Biochemist: The target is ribosome-binding factor A from Candidatus Mycoplasma haemohominis: MFYESIEAKRHVKKLHNLLLKSFHEDLEDPLFKRITINHLRLNRTKTIATVYLDLGSIKDTKRKNLVLKKINKLNNLFRNSLSSSLDKYRIPFFRFEEDKVFAKGQKVEQLINLDLSNGEGN

The starting design is a 70-residue minibinder: GKEEIKRKIAAVDAYMDYLAQQIGKYRKLKKKSKDKGKKAEYRKEFRYYSRKLSAAALEDYDLKQELAAQ

This is the structural model for those sequences.
């Protein structure tokens, strides 16, 4: 059985660990101390990393949206923070999303619908 | 109407880009500074812009709710 390359898995693991470190060291915002990263997925060209966050400690929908909006605006802060430690690997653009499957423990359709509706003007 | 709300969202979005740039600037400055007094001043600026970004993100949310209600 053959998986994605060992290097691709190491790239994802290193990005994951460095982002967690940046959350703790660079943000200085109590709101972000309570979030964790469930998993991270790179696209085929390794130019975009989708980061699935555990926002379960945040009960209020408005505050969840605040967190997601703010953290996505800080993309360059994270990319600059990681650049000093990520010498071999490409630094992708980060796309932060709530891990809806984990949060709800609900059907795949609900997660798919939320992903597809991100950016819909309904 | 809808077009005015969309213009406000775009303006808030651009303002958030500026705030994020300032946050990144002061993160670098406070990390690189060896002067304890300068470090404290840069941290104060970092926290100021971080709070402003949070407020702008709330405004962005409220405007988007208003747009959806149109």
């Amino acid at each position: 059985m053959f998986y994605e390359s060992i290097e691709a898995k190491r790239h994802v693991k290193k990005l994951h660990n460095l982002l967690l470190k940046s959350f703790h060291e660079d943000l200085e915002d109590p709101l972000f101390k309570r979030i964790t990263i469930n998993h991270l997925r790179l696209n085929r060209t390794k130019t975009i990393a989708t980061v699935y966050l555990d926002l379960g400690s945040i009960k209020d929908t408005k505050r969840k949206n605040l967190v997601l909006k703010k953290i996505n605006k800080l993309n360059n802060l994270f990319r600059n923070s990681l650049s000093s430690s990520l010498d071999k690997y490409r630094i992708p653009f980060f796309r932060f999303e709530e891990d809806k499957v984990f949060a709800k423990g609900q059907k795949v359709e609900q997660l798919i619908n939320l992903d597809l509706s991100n950016g819909e003007g309904n | 109407g809808k077009e005015e709300i969309k213009r406000k969202i775009a303006a808030v979005d651009a303002y958030m880009d500026y705030l994020a740039q300032q946050i990144g600037k002061y993160r670098k400055l406070k990390k690189k500074s060896k002067d304890k007094g300068k470090k404290a001043e840069y941290r104060k600026e970092f926290r100021y812009y971080s709070r402003k970004l949070s407020a702008a993100a709330l405004e962005d949310y409220d405007l988007k709710q208003e747009l959806a209600a149109q």

Where do they meet?

Structural biologist: The binder's two helices lie against a largely helical target surface, where lysines K62, K69, K70 and K73 run alongside leucines L66, L74 and L77, with acidic D26 and E28 toward one end. All structures and binding effects here are predictions, not experimental findings.

Biochemist: With the starting design as incumbent, what happens with D to Q at binder position 17, D to E at 60, Y to H at 61 and A to K at 69?

Structural biologist: The modelled interface deteriorates sharply, and no reliable pose emerges. In the incumbent, D17 and D60 form salt bridges with target K73 and K69, while Y61 rests against target K62 and N65. Neutralizing D17 and shrinking the ring may both cost something.

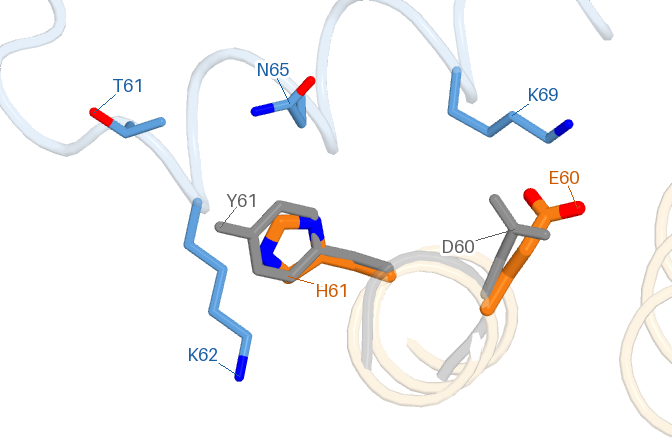
Y to H at 61 and D to E at 60, overlaid on the incumbent's pose near target K62, N65 and K69, with old side chains gray, new ones orange and target residues blue. In every panel, a dashed line is a polar contact in that particular model; the description keeps to bonds found in a majority of the models.

Biochemist: How about D to W at 13, M to Q at 16, D to I at 17 and A to E at 57?

Structural biologist: This variant is far less likely to bind, by the model, and cannot be placed confidently. Both aspartates that pair with target K73 become hydrophobic, plausibly leaving its charge unpartnered.

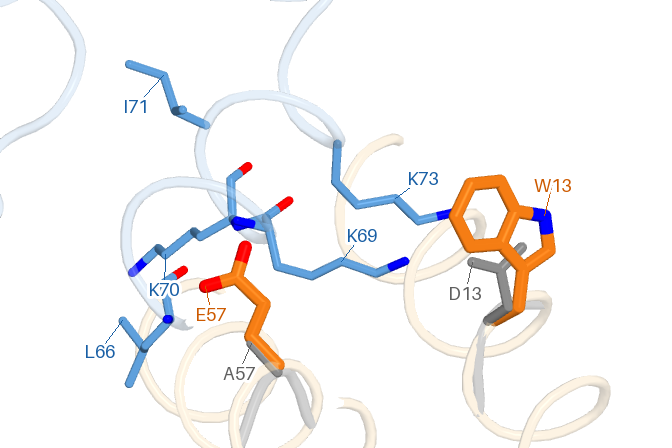
D to W at 13 and A to E at 57, overlaid on the incumbent's pose near target L66, K69 and K73.

Biochemist: And M to K at 16, A to M at 20, S to D at 50 and L to Y at 58?

Structural biologist: The modelled interface deteriorates badly, leaving the pose uncertain. M16 lies against target K69 and K73, where another lysine may be repelled. The larger side chains at 20 and 58 could also crowd the target.

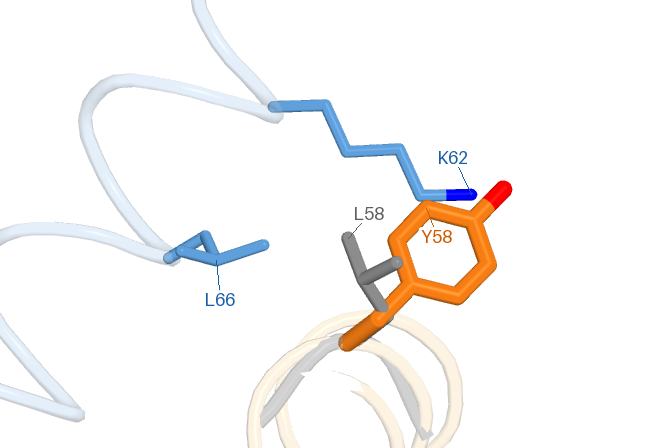
L to Y at 58, overlaid on the incumbent's pose beside target K62 and L66.

Biochemist: What of A to I at 20, R to F at 27 and Q to E at 65?

Structural biologist: By the model, it is much less likely to bind, with no dependable pose. Phenylalanine cannot reproduce R27's salt bridge to target D26 or hydrogen bond to S81, and isoleucine may be bulky where A20 meets target K73. Neither effect is isolated.

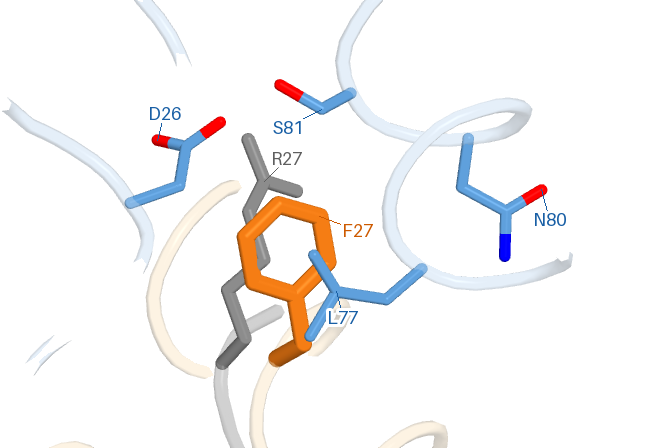
R to F at 27, with target D26, L77, N80 and S81.

Biochemist: Take I to N at 23, R to S at 27, K to N at 30 and A to W at 57.

Structural biologist: The modelled interface deteriorates severely, and the binder's position is unresolved. I23 and R27 cover target L74 and L77, and K30 pairs with target E28. Shorter polar replacements probably surrender both packing and charge pairing.

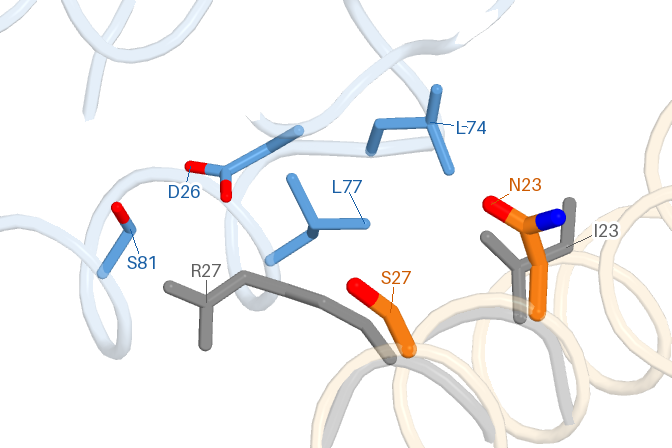
R to S at 27 and I to N at 23, overlaid on the incumbent's pose near target D26, L74 and L77.

Biochemist: What follows from R to K at 43, R to I at 47 and A to S at 57?

Structural biologist: A large deterioration in the modelled interface. Both arginines form salt bridges with target E28, which their replacements only graze, and binder F46 loses contact with target L27. S57 keeps alanine's contacts, so the trouble seems to lie around E28.

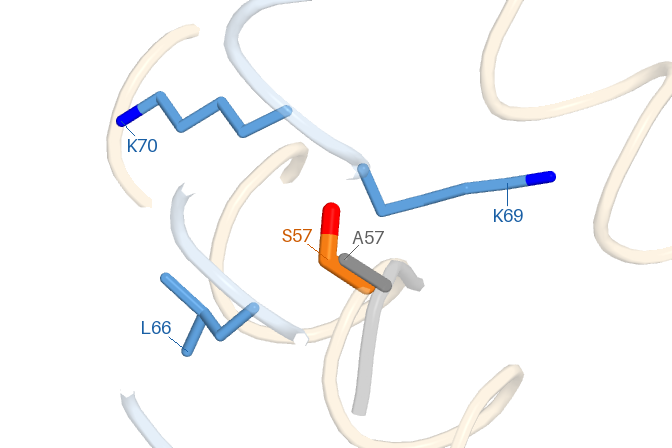
A to S at 57, with target L66, K69 and K70.

Biochemist: Suppose we take M to D at 16, A to W at 20, R to S at 27 and R to K at 47.

Structural biologist: Binding becomes far less likely, by the model, with no trustworthy pose. Tryptophan may not fit where A20 meets target K73, and serine lacks R27's reach across target D26, L77 and S81.

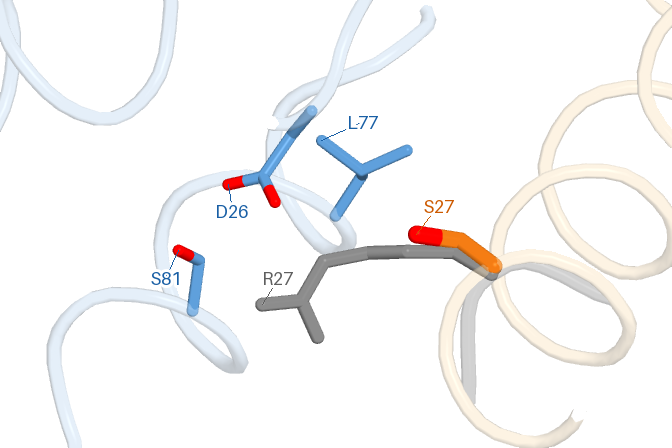
R to S at 27, overlaid on the incumbent's pose near target D26, L77 and S81.

Biochemist: And R to A at 27, L to V at 58 and K to L at 64?

Structural biologist: The modelled interface deteriorates. A27 only brushes target L77, V58 keeps target L66 but loses K62, and binder A57 slips off L66. L64 removes a positive charge near target K69, but any relief is apparently outweighed by the lost contacts.

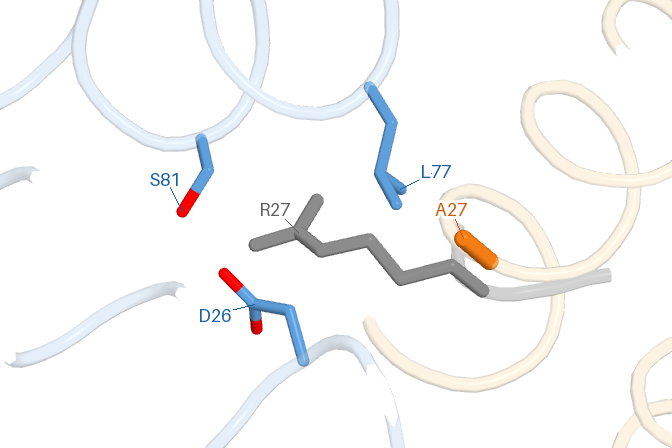
R to A at 27, with target D26, L77 and S81.

Biochemist: What about D to K at 13, D to N at 17, A to V at 20 and F to R at 46?

Structural biologist: It is much less likely to bind, by the model, and the pose changes. Positions 13 and 17 lose their salt bridges, V20 grazes target I112, and R46 hydrogen-bonds to the backbone of target Q106. Losing the acids plausibly helps dislodge the binder.

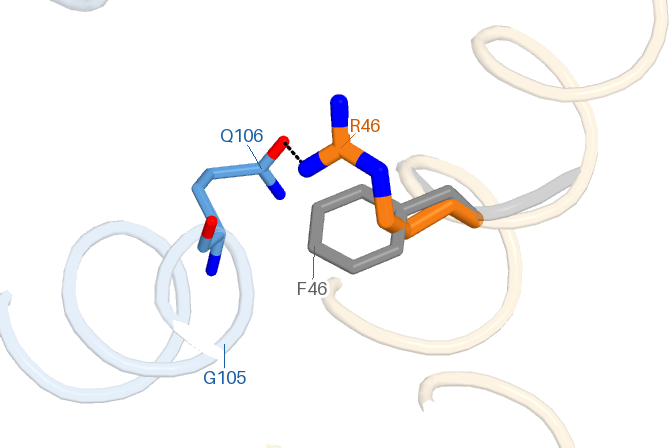
F to R at 46 near target G105 and Q106, with the incumbent overlaid on the variant's pose.

Biochemist: How do D to G at 13, A to T at 20, A to L at 57 and L to E at 58 fare?

Structural biologist: The modelled interface deteriorates greatly, without a credible pose. Glycine forfeits D13's salt bridges and may loosen the first helix, while E58 puts charge where leucine meets target L66. Individual effects cannot be separated.

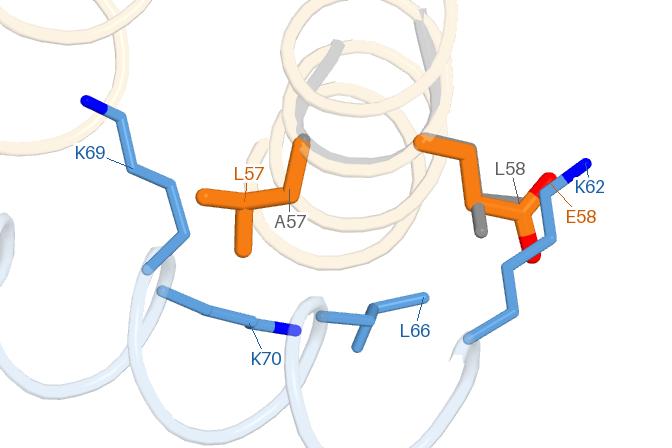
A to L at 57 and L to E at 58, overlaid on the incumbent's pose near target K62, L66, K69 and K70.

Biochemist: And D to S at 13, L to P at 58 and D to S at 62?

Structural biologist: Far less likely to bind, by the model, and no clear placement emerges. The serines remove charge partners for target K62, K69 and K73, and proline probably disrupts the second helix.

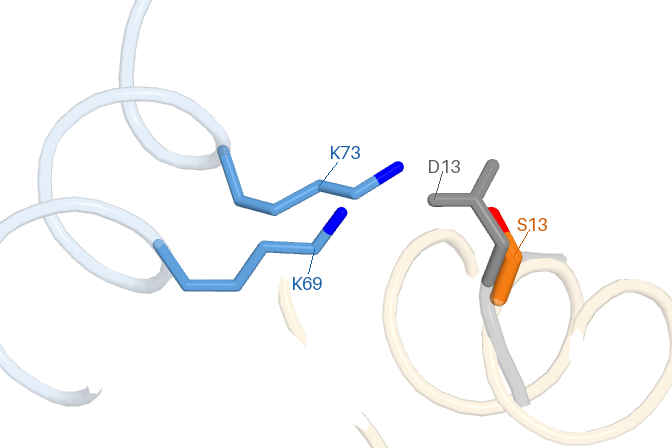
D to S at 13, overlaid on the incumbent's pose near target K69 and K73.

Biochemist: Consider F to N at 46, L to E at 53 and S to R at 54.

Structural biologist: The modelled interface deteriorates steeply, with the pose in doubt. Hydrophobic side chains against target L27 and L74 turn polar. Arginine also replaces a serine hydrogen-bonded to target K70, likely inviting repulsion.

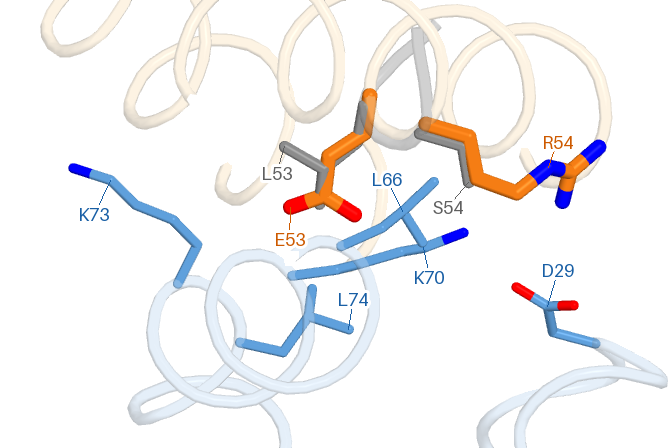
S to R at 54 and L to E at 53, overlaid on the incumbent's pose near target K70, K73 and L74.

Biochemist: What comes of D to E at 13, I to R at 23, K to R at 30 and F to K at 46?

Structural biologist: The model makes binding much less likely and gives no firm pose. The swaps at 13 and 30 preserve charge, so I suspect the positive charges replacing I23 and F46 beside target L74 and L27.

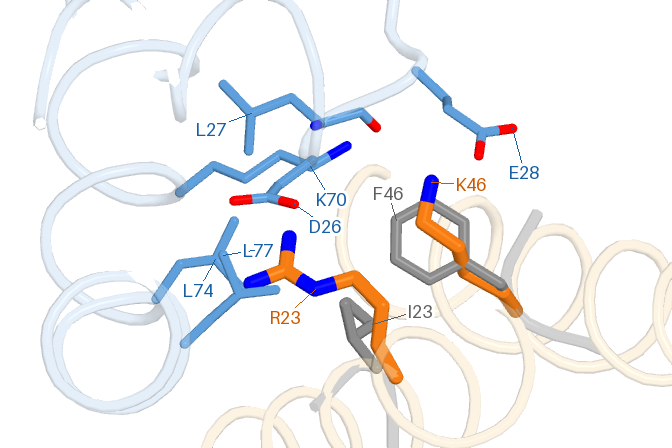
F to K at 46 and I to R at 23, overlaid on the incumbent's pose near target L27, E28 and L74.

Biochemist: And M to Q at 16, G to N at 24, A to L at 57 and D to E at 60?

Structural biologist: The modelled interface improves, and this becomes the incumbent. Where glycine scarcely reaches target L77, N24 packs against it and hydrogen-bonds to target N80. L57 trades target L66 for K70 while keeping K69, probably suiting the lysines' nonpolar stems. Q16 retains only target K73.

There are costs: D13 and position 60 lose their bridges to target K69, and R27 its hydrogen bond to target S81. The swaps at 16, 57 and 60 each appear in earlier, poorer variants, so context evidently matters.

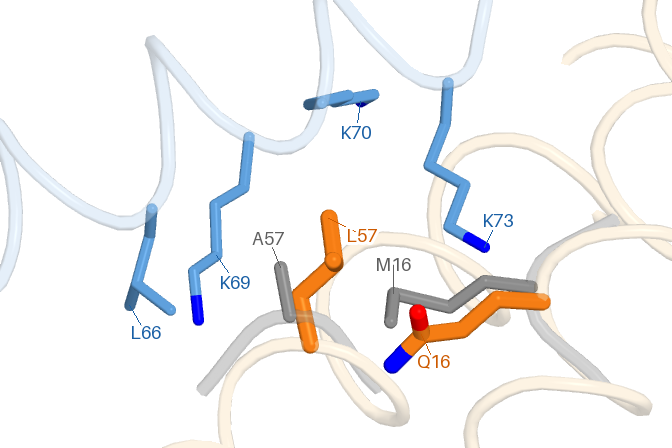
A to L at 57 and M to Q at 16, with target L66, K69, K70 and K73.

Biochemist: On that incumbent, what do K to R at 30, S to N at 50 and S to D at 54 do?

Structural biologist: The variant is more likely to bind, by the model, and all three swaps carry forward. D54 turns a hydrogen bond with target K70 into a salt bridge, N50 still hydrogen-bonds to that lysine, and R30 keeps the bridge to target E28. Binder D13 and E60 pair with target K69 again and A20 packs on target K73, though L53 leaves target L74. Better charge matching is a plausible explanation, but no swap is isolated.

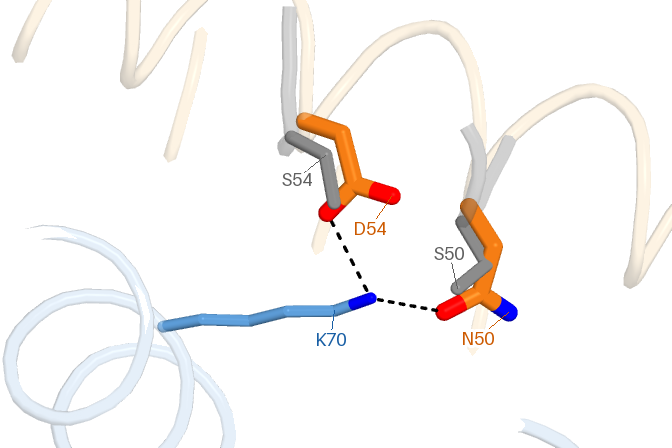
S to N at 50 and S to D at 54, with target K70.

Biochemist: And Q to M at 16, N to L at 24 and R to F at 27?

Structural biologist: The modelled interface is essentially unchanged, so the incumbent stays. M16 and F27 keep their predecessors' packing partners, suggesting that 27 needs reach more than charge here. L24 gives up the hydrogen bond but packs on target N76 and N80. Binder K28 and L53 gain contacts while A20 and F46 lose some, perhaps balancing out.

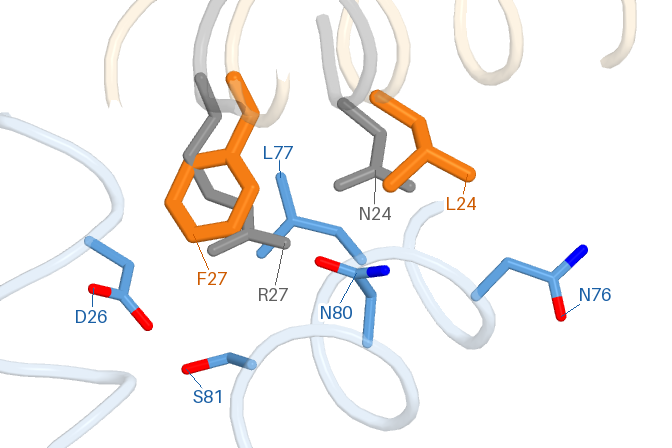
R to F at 27 and N to L at 24, with target D26, N76, L77, N80 and S81.

Biochemist: Which design is best overall?

Structural biologist: The incumbent, carrying Q16, N24, R30, N50, D54, L57 and E60. It has a confidently predicted interface and is far more likely to bind than the start, by the model: GKEEIKRKIAAVDAYQDYLAQQINKYRKLRKKSKDKGKKAEYRKEFRYYNRKLDAALLEEYDLKQELAAQ

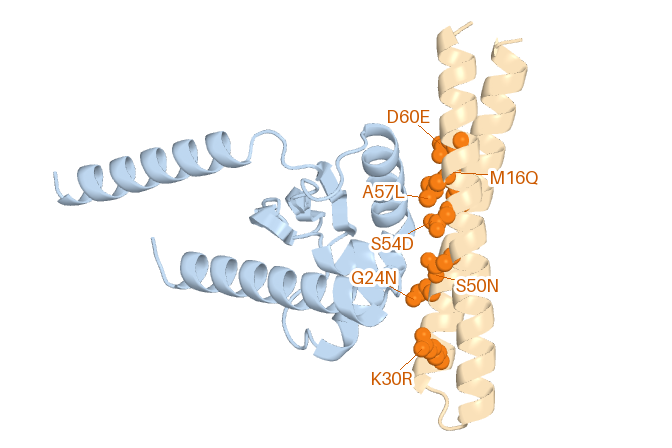
The final complex, with the target pale blue, the binder pale orange and side chains that differ from the start as orange spheres.

Biochemist: So what does this target want?

Structural biologist: The predictions favor acids at binder positions 13, 17, 54 and 60 facing target K69, K70 and K73, a hydrogen-bonding partner for K70 at 50, and arginines at 30 and 43 for target E28. Around these, they favor hydrophobic packing from I23, F46, L53, L57 and Y61, a small residue at 20 and a large one at 27. At 24, asparagine or leucine can reach target N80.

They disfavor stripping the acids, adding positive charge opposite the lysines, making the hydrophobic contacts polar, shortening 27 or putting proline in a helix. Because every variant combines swaps, each preference remains an inference.